A nanobody against 3-dehydroquinate dehydratase, position by position

The most distinctive residue at this site is an arginine on a target helix, three positions after a glutamate. A binder loop that reaches the pair meets both charges at once. The target is 3-dehydroquinate dehydratase from Actinomycetota, and the binder is a nanobody. No measured affinities support anything below: the structures and the outcomes are all computed, and whether any of these designs binds is unknown.

Target sequence: MNDNSILLAHGPNLNTLGTREPKIYGSTSLGEIETAVRVLGAELGLQVDTLQSNSESVLVQEVQRAKGRYDAIILNAGALTHYSFALGDALAYYGGLVVEVHMTNVYARENWRHLSVVAPHAKGSIVGFGAVGYELAVRAVKQFLSNSL
Starting nanobody: QVQLVESGGGLVQAGGSLRLSCAVSGRTSDIQFNGWFRQAPGKEREFVAGINVYGGGTYVADSAKGRFTISRDNAKNSVYLQMDSLKPEDTALYYCAASFIDFGKRNYKADLYDYWGQGTQVTVSS

Here is the predicted structure of the unmutated complex.
């Protein structure tokens, strides 16, 4: 892989974005999010690869494989965020730059959404800004992959 | 696991058409990208066309542009390659491939794909 490759990863149920509860998640589809992130990434000199899975094992595997392959992961793990210690351990193994994204403000929702197994392994979290959060995540990744002087 | 089974190959005269099909089974909901590759005798496997499962686009190699069209039927978990205006140099074993990752402009690299079919032969006579 060349330098400045990043993985945009989506967890369970996010393949339904655009039709699922649009008052909560908006009407932007997963494909539209992926396209917008690729376009912005390219403008910023970032190669963006994408993954969505409803399977914990696939996400764990691909996060592990990301070590040495991707300079950063932008992750919306869906509900796995709140209970998948296996995914948390995979992120610890990856050890690289992680930006956590949620389309909704999870802290304004059900109490069980307030815990994140992703957050301890992330540089930061972007929550509650809908599809705009992905643009913010790409720009954050670009900032942190740029060398400090 | 994911299994891929190609069909629709055969012998055709130059200028003719074939439609290849790839039936995808197993953990199909996790596939992000499907590709068609081909391998002629004595050559390396080369990318022909690919399609993103979630409408993120199609990709067609320069050698096939304007002649080949890739499509996907999500309800049937099937991928199709419509090959028109066939030439003798299109003769090859055609493989269907699948990946859990859409690698964008790098989707032409065969070593990035996790799952492969056994191939279907296309032979184009002069």
């Amino acid at each position: 892989m060349n330098d400045n490759s990043i993985l945009l990863a989506h967890g369970p149920n996010l393949n339904t974005l655009g039709t699922r509860e649009p008052k909560i998640y908006g009407s932007t589809s997963l494909g539209e999010i992926e396209t917008a992130v690729r376009v912005l990434g390219a403008e910023l000199g970032l190669q963006v690869d994408t993954l969505q899975s409803n399977s914990e094992s696939v996400l764990v595997q691909e996060v592990q494989r990301a070590k040495g392959r991707y300079d950063a992961i932008i992750l919306n793990a869906g509900a796995l965020t709140h209970y998948s210690f296996a995914l948390g351990d995979a992120l610890a193994y990856y050890g690289g730059l992680v930006v956590e994204v949620h389309m909704t403000n999870v802290y304004a929702r059900e109490n069980w959404r307030h815990l994140s197994v992703v957050a301890p392994h992330a540089k930061g979290s972007i929550v509650g800004f809908g599809a705009v959060g992905y643009e913010l995540a790409v720009r954050a990744v670009k900032q942190f992959l740029s060398n400090s002087l | 696991q994911v299994q891929l089974v190609e069909s629709g190959g055969g012998l055709v005269q130059a200028g003719g058409s074939l439609r290849l099909s790839c039936a995808v089974s197993g953990r199909t909901s996790d596939i992000q990208f499907n590709g068609w590759f081909r391998q002629a005798p004595g050559k390396e496997r080369e990318f022909v066309a690919g399609i993103n499962v979630y409408g993120g686009g199609t990709y067609v190699a320069d050698s096939a542009k304007g002649r080949f069209t890739i499509s996907r039927d999500n309800a049937k978990n099937s991928v199709y390659l419509q090959m028109d205006s066939l030439k003798p140099e299109d003769t090859a074993l055609y493989y269907c491939a699948a990946s859990f990752i859409d690698f964008g402009k790098r989707n032409y690299k065969a070593d990035l794909y996790d799952y492969w079919g056994q191939g279907t032969q296309v032979t184009v006579s002069s």

Numbering runs sequentially along each chain. The arginine is target R65 and the glutamate is E62. Their helix also offers V58 and Q61, neighboring strands offer Q47, D49, T50 and S53, and R38 sits on another helix. In the starting model, the nanobody covers this surface mostly with its third loop (CDR3), helped by D30 and Q32 in the first loop (CDR1) and Y54 in the second. Each candidate below changes one residue of the baseline, meaning the best design so far, and an edit is kept only if the candidate is predicted to do better.

The first candidate changes F to L at position 103, in CDR3. In the starting design, F103 lies against target M1, D49 and R69, and its backbone hydrogen-bonds to Q47. Modeling suggests that, upon this edit, the binder gains affinity for the target, so L103 joins the baseline. The new leucine makes only slight contact with D49 and Y70. The whole pose shifts: I101 now rests on L7 and Y70, and K109 forms a salt bridge with D3, while Q32 loses its contacts with L51 and Q52. The smaller side chain may permit this resettling, though the contacts do not prove it.

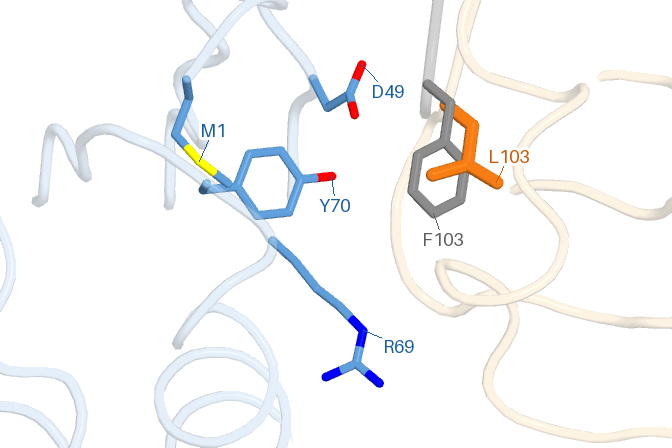
F to L at position 103, with the old side chain in gray, the new one in orange and target residues M1, D49, R69 and Y70 in blue. The close-ups each come from a single predicted structure, whose polar contacts are dashed; the text follows the consensus of the predictions, so the two can differ.

The next candidate changes Y to K at position 113, near the end of CDR3, where the backbone of Y113 hydrogen-bonds to R65. If Y to K at position 113 is tested, it is predicted to come out far behind the baseline, which stays as it was. The backbone bond to R65 survives, but I101 loses Y70, K109 loses its salt bridge with D3, and the backbone of D111 lets go of R65. One plausible reason is that lysine brings a positive charge close to an arginine.

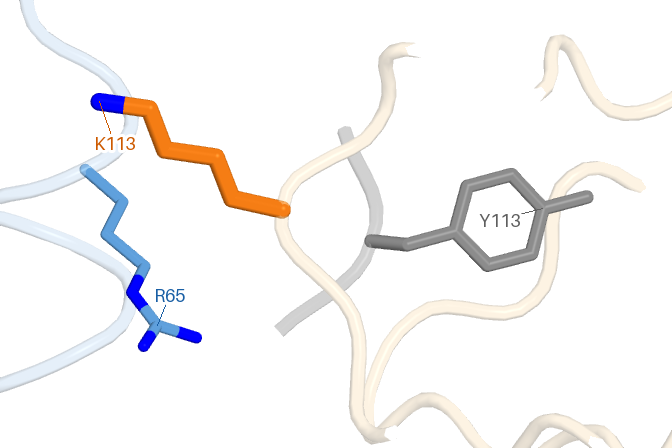
Y to K at position 113, shown beside target residue R65.

Next comes D to Y at position 102, in the middle of CDR3. D102 forms a salt bridge with R38, and its backbone bonds to both R38 and T50. Predicted binding with D to Y at position 102 worsens, and the edit is dropped. Y102 still lies against R38 and keeps the backbone pairing with T50, but the salt bridge is gone. Farther away, D111 loses a salt bridge with R69 and D114 a hydrogen bond to Q61. Tyrosine has no negative charge to offer R38, which probably accounts for part of the loss.

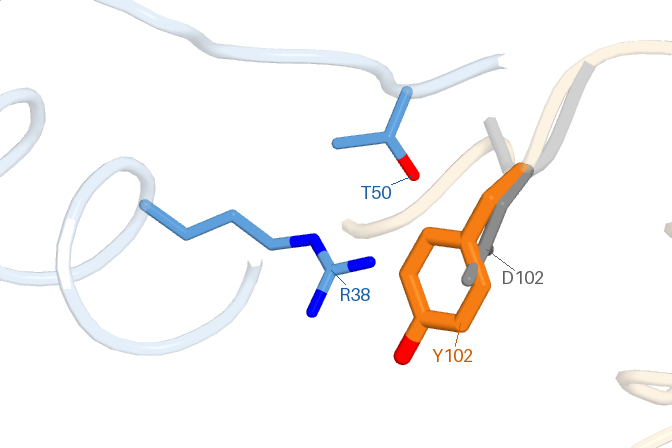
D to Y at position 102, with target residues R38 and T50.

At position 112, also in CDR3, a candidate changes L to Y. In the baseline, L112 rests on R69. Modeling suggests that, upon this edit, the binder loses a great deal of affinity for the target, and the baseline stands. The model does not settle on a reliable placement, so there are no new contacts to interpret. Tyrosine is bulkier than leucine and carries a polar group, and either trait may be unwelcome here.

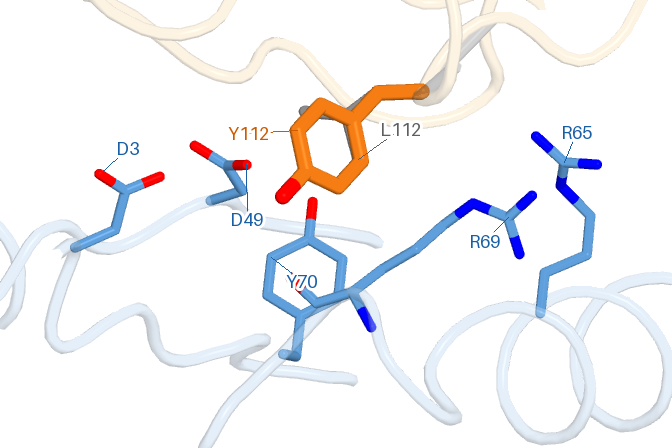
L to Y at position 112, laid onto the earlier design's pose, near target residues D3, D49, R65, R69 and Y70.

The same position is then given a charge: L to K at position 112, again replacing the leucine that rests on R69. If L to K at position 112 is tested, it is expected to finish far behind the baseline, which is unchanged. Once more the placement is too uncertain to read contacts from. Lysine is longer than leucine and positively charged, a poor match for nearby R69.

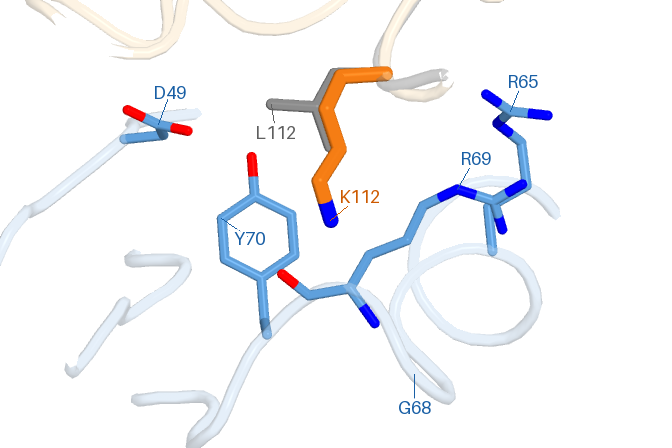
L to K at position 112, laid onto the earlier design's pose, near target residues D49, R65, G68, R69 and Y70.

Attention returns to position 103, now L, with a change to E. L103 makes only light contact with D49 and Y70. Predicted binding with L to E at position 103 worsens sharply, and L103 stays. The model finds no dependable pose for this candidate either. A negative charge near D49, itself negative, is a likely source of trouble.

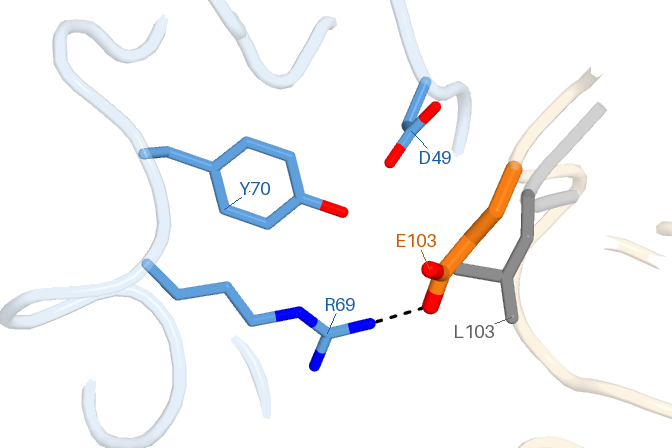
L to E at position 103, in the neighborhood of target residues D49, R69 and Y70.

The next edit is D to A at position 114, in CDR3. D114 has a mixed position: it forms a salt bridge with R65 and a hydrogen bond to Q61, but its negative charge also sits close to that of E62. Modeling suggests that, upon this edit, the binder gains much affinity for the target, and A114 enters the baseline. The alanine simply rests against R65. The backbone of L112 gains a hydrogen bond to R65, while D111 loses its salt bridge with R69. Relief from the like charge of E62 probably contributes, even at the cost of a salt bridge.

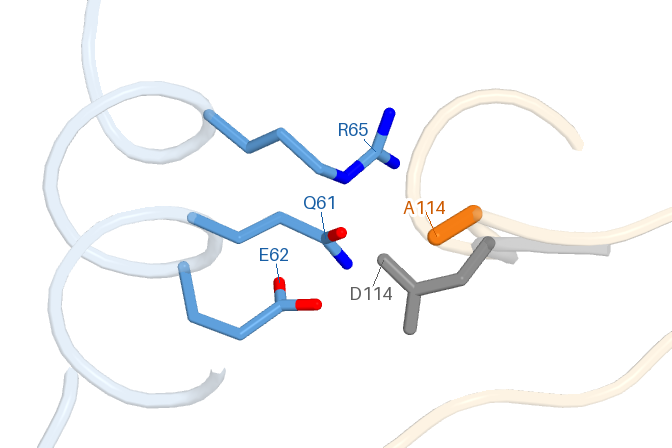
D to A at position 114, facing target residues Q61, E62 and R65.

Now a residue away from the contact surface: F to T at position 33, in CDR1. F33 has no steady contact with the target. If F to T at position 33 is tested, it is predicted to come out ahead of the baseline, and T33 is carried forward. Threonine makes no steady contact either. The one recorded gain is that R106 now lies against D49, which does not explain the result.

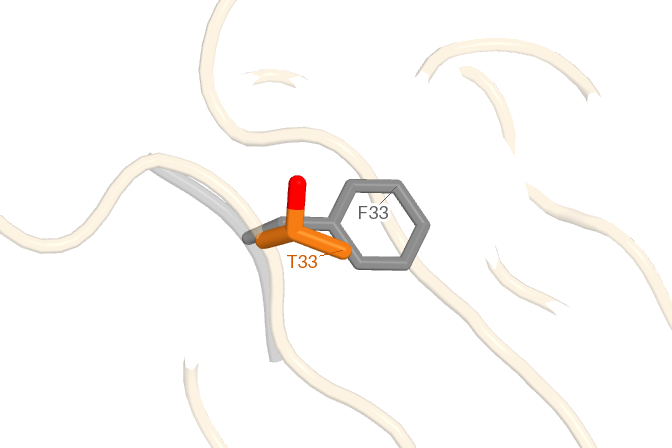
F to T at position 33, where no target residue is close enough to be drawn.

A candidate then changes R to K at position 106, in CDR3. R106 forms a salt bridge with D49 and lies against both D49 and Q47. Predicted binding with R to K at position 106 worsens, so the arginine stays. Lysine keeps the salt bridge and the contact with Q47, and adds a hydrogen bond to S5, but no longer lies against D49. Positive charge alone does not seem to be enough; arginine's larger charged group may cover D49 better.

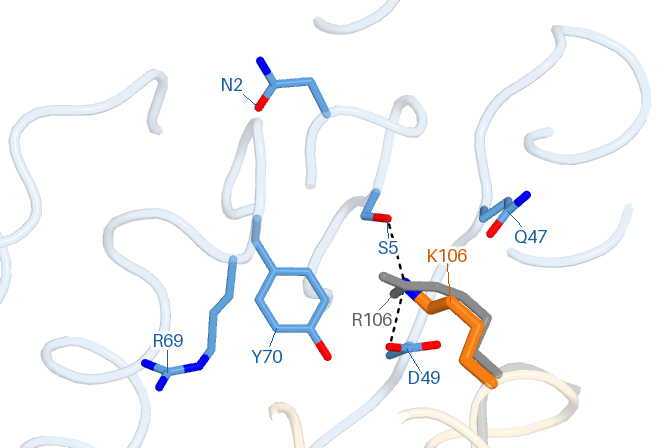
R to K at position 106, among target residues N2, S5, Q47, D49, R69 and Y70.

Position 114 is revisited with A to D, which restores the original aspartate in the newer baseline. A114 rests on R65. Modeling suggests that, upon this edit, the binder loses affinity for the target, and A114 stays. D114 gains salt bridges with R65 and R69, and Y115 a hydrogen bond to R65, but the backbones of D111 and Y113 lose theirs. The aspartate is again close to E62, and that repulsion plausibly offsets the new attractions.

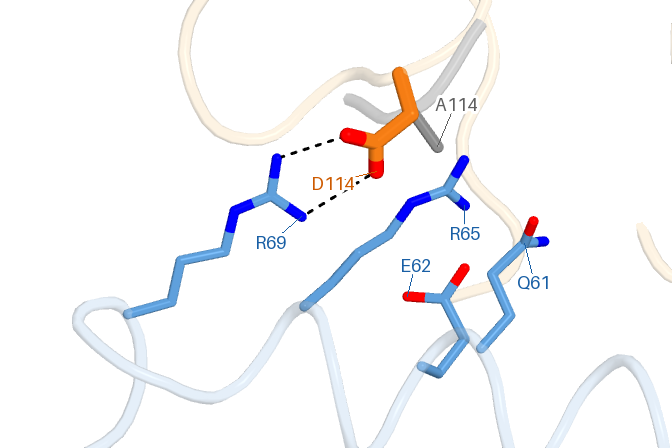
A to D at position 114, with target residues Q61, E62, R65 and R69.

At position 100, early in CDR3, the edit is F to Y. F100 lies against V58 and E62. If F to Y at position 100 is tested, it is predicted to come out about level with the baseline, so F100 is kept. Y100 holds both contacts, and Y54 now reaches R38. Both residues are aromatic and similar in size, which fits the small difference.

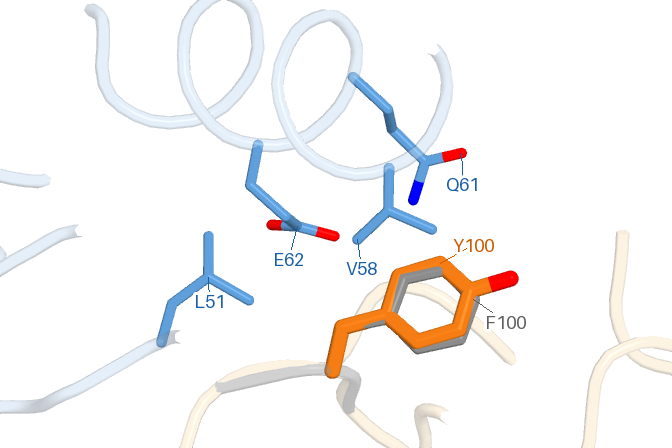
F to Y at position 100, against target residues L51, V58, Q61 and E62.

The next candidate makes the same position aliphatic, F to V, again giving up the phenylalanine that covers V58 and E62. Predicted binding with F to V at position 100 worsens, and the baseline is unchanged. V100 keeps both contacts and adds L51, but D30 loses its hydrogen bond to S53 and its contact with V58. The loss of the aromatic ring is the likeliest cause.

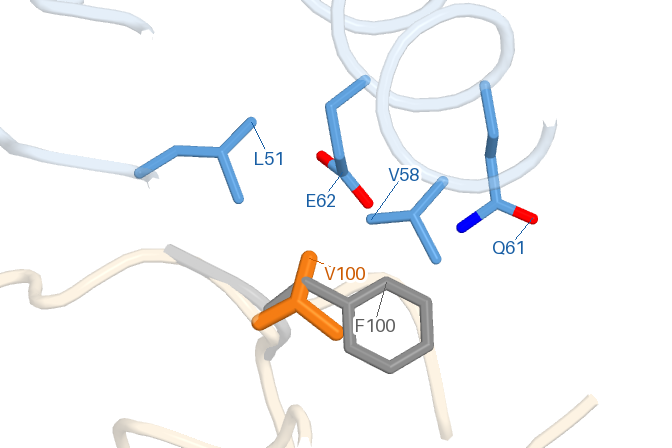
F to V at position 100, against target residues L51, V58, Q61 and E62.

A larger aliphatic follows: F to I at position 100, replacing the same V58 and E62 contacts. Modeling suggests that, upon this edit, the binder loses much affinity for the target, and F100 stays. I100 touches V58, E62 and L51, yet D30 again loses S53 and V58, and I101 loses E62. Extra bulk does not make up for the missing ring, though the contacts do not show why isoleucine fares worse than valine.

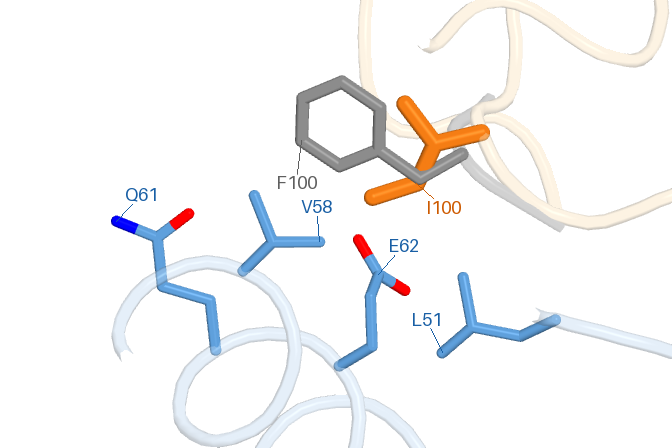
F to I at position 100, against target residues L51, V58, Q61 and E62.

In CDR1, a candidate changes D to L at position 30. D30 hydrogen-bonds to S53 and lies against V58. If D to L at position 30 is tested, it is expected to land behind the baseline, so D30 remains. L30 has only a faint contact with V58, although R27 gains a hydrogen bond to S57. Leucine's side chain cannot hydrogen-bond to S53, a probable reason for the drop.

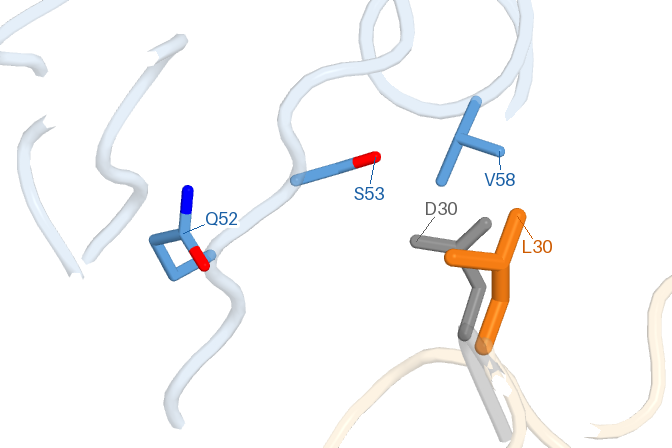
D to L at position 30, near target residues Q52, S53 and V58.

The last candidate tries A to Q at position 114, where the alanine rests on R65. Predicted binding with A to Q at position 114 worsens, and A114 is kept. Q114 still touches R65 and adds a hydrogen bond to E62, but the backbones of D111 and Y113 lose their bonds to R65, as they did with aspartate. Glutamine has no charge to repel E62, so size may matter here as well.

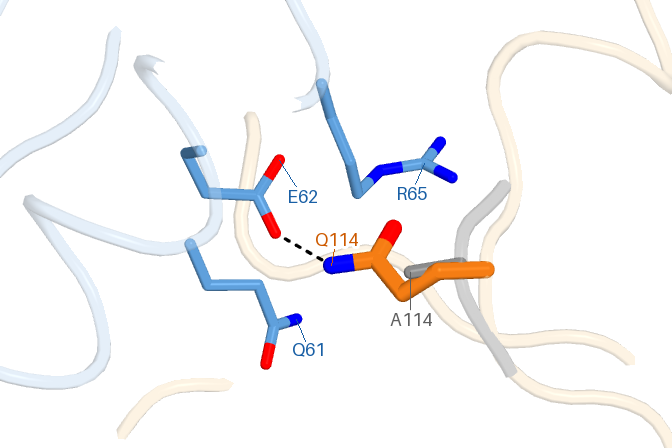
A to Q at position 114, facing target residues Q61, E62 and R65.

The best design overall is therefore the one carrying L103, A114 and T33, predicted to be far better than the start.

Final nanobody: QVQLVESGGGLVQAGGSLRLSCAVSGRTSDIQTNGWFRQAPGKEREFVAGINVYGGGTYVADSAKGRFTISRDNAKNSVYLQMDSLKPEDTALYYCAASFIDLGKRNYKADLYAYWGQGTQVTVSS

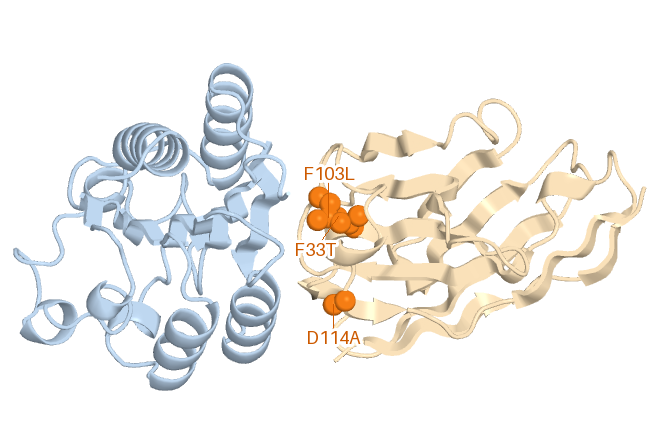
The whole final complex, with the target in pale blue, the nanobody in pale orange and the side chains that differ from the start as orange spheres.

For this target, the predictions favor a binder that meets each charge with its opposite and stays small beside the E62 and R65 pair. CDR3 carries most of the interface. Position 102 favors an acid for R38, and position 106 favors arginine over lysine for D49. Position 100 calls for an aromatic ring over V58 and E62; phenylalanine and tyrosine are nearly equal, while valine and isoleucine fall behind. Position 114 favors alanine, since both aspartate and glutamine do worse despite making more contacts with their side chains. Position 112 favors leucine over tyrosine or lysine, and position 103 favors leucine over phenylalanine, with glutamate much worse. In CDR1, position 30 favors an aspartate that can reach S53, and position 33 favors threonine over phenylalanine for reasons the contacts leave open. The things to avoid are a lysine at 112 or 113, near R65 and R69, and an added acid near D49 or E62. Other contacts in the final model, such as I101 against L7 and Y70 or K109 with D3, look useful, but no edit tests them directly.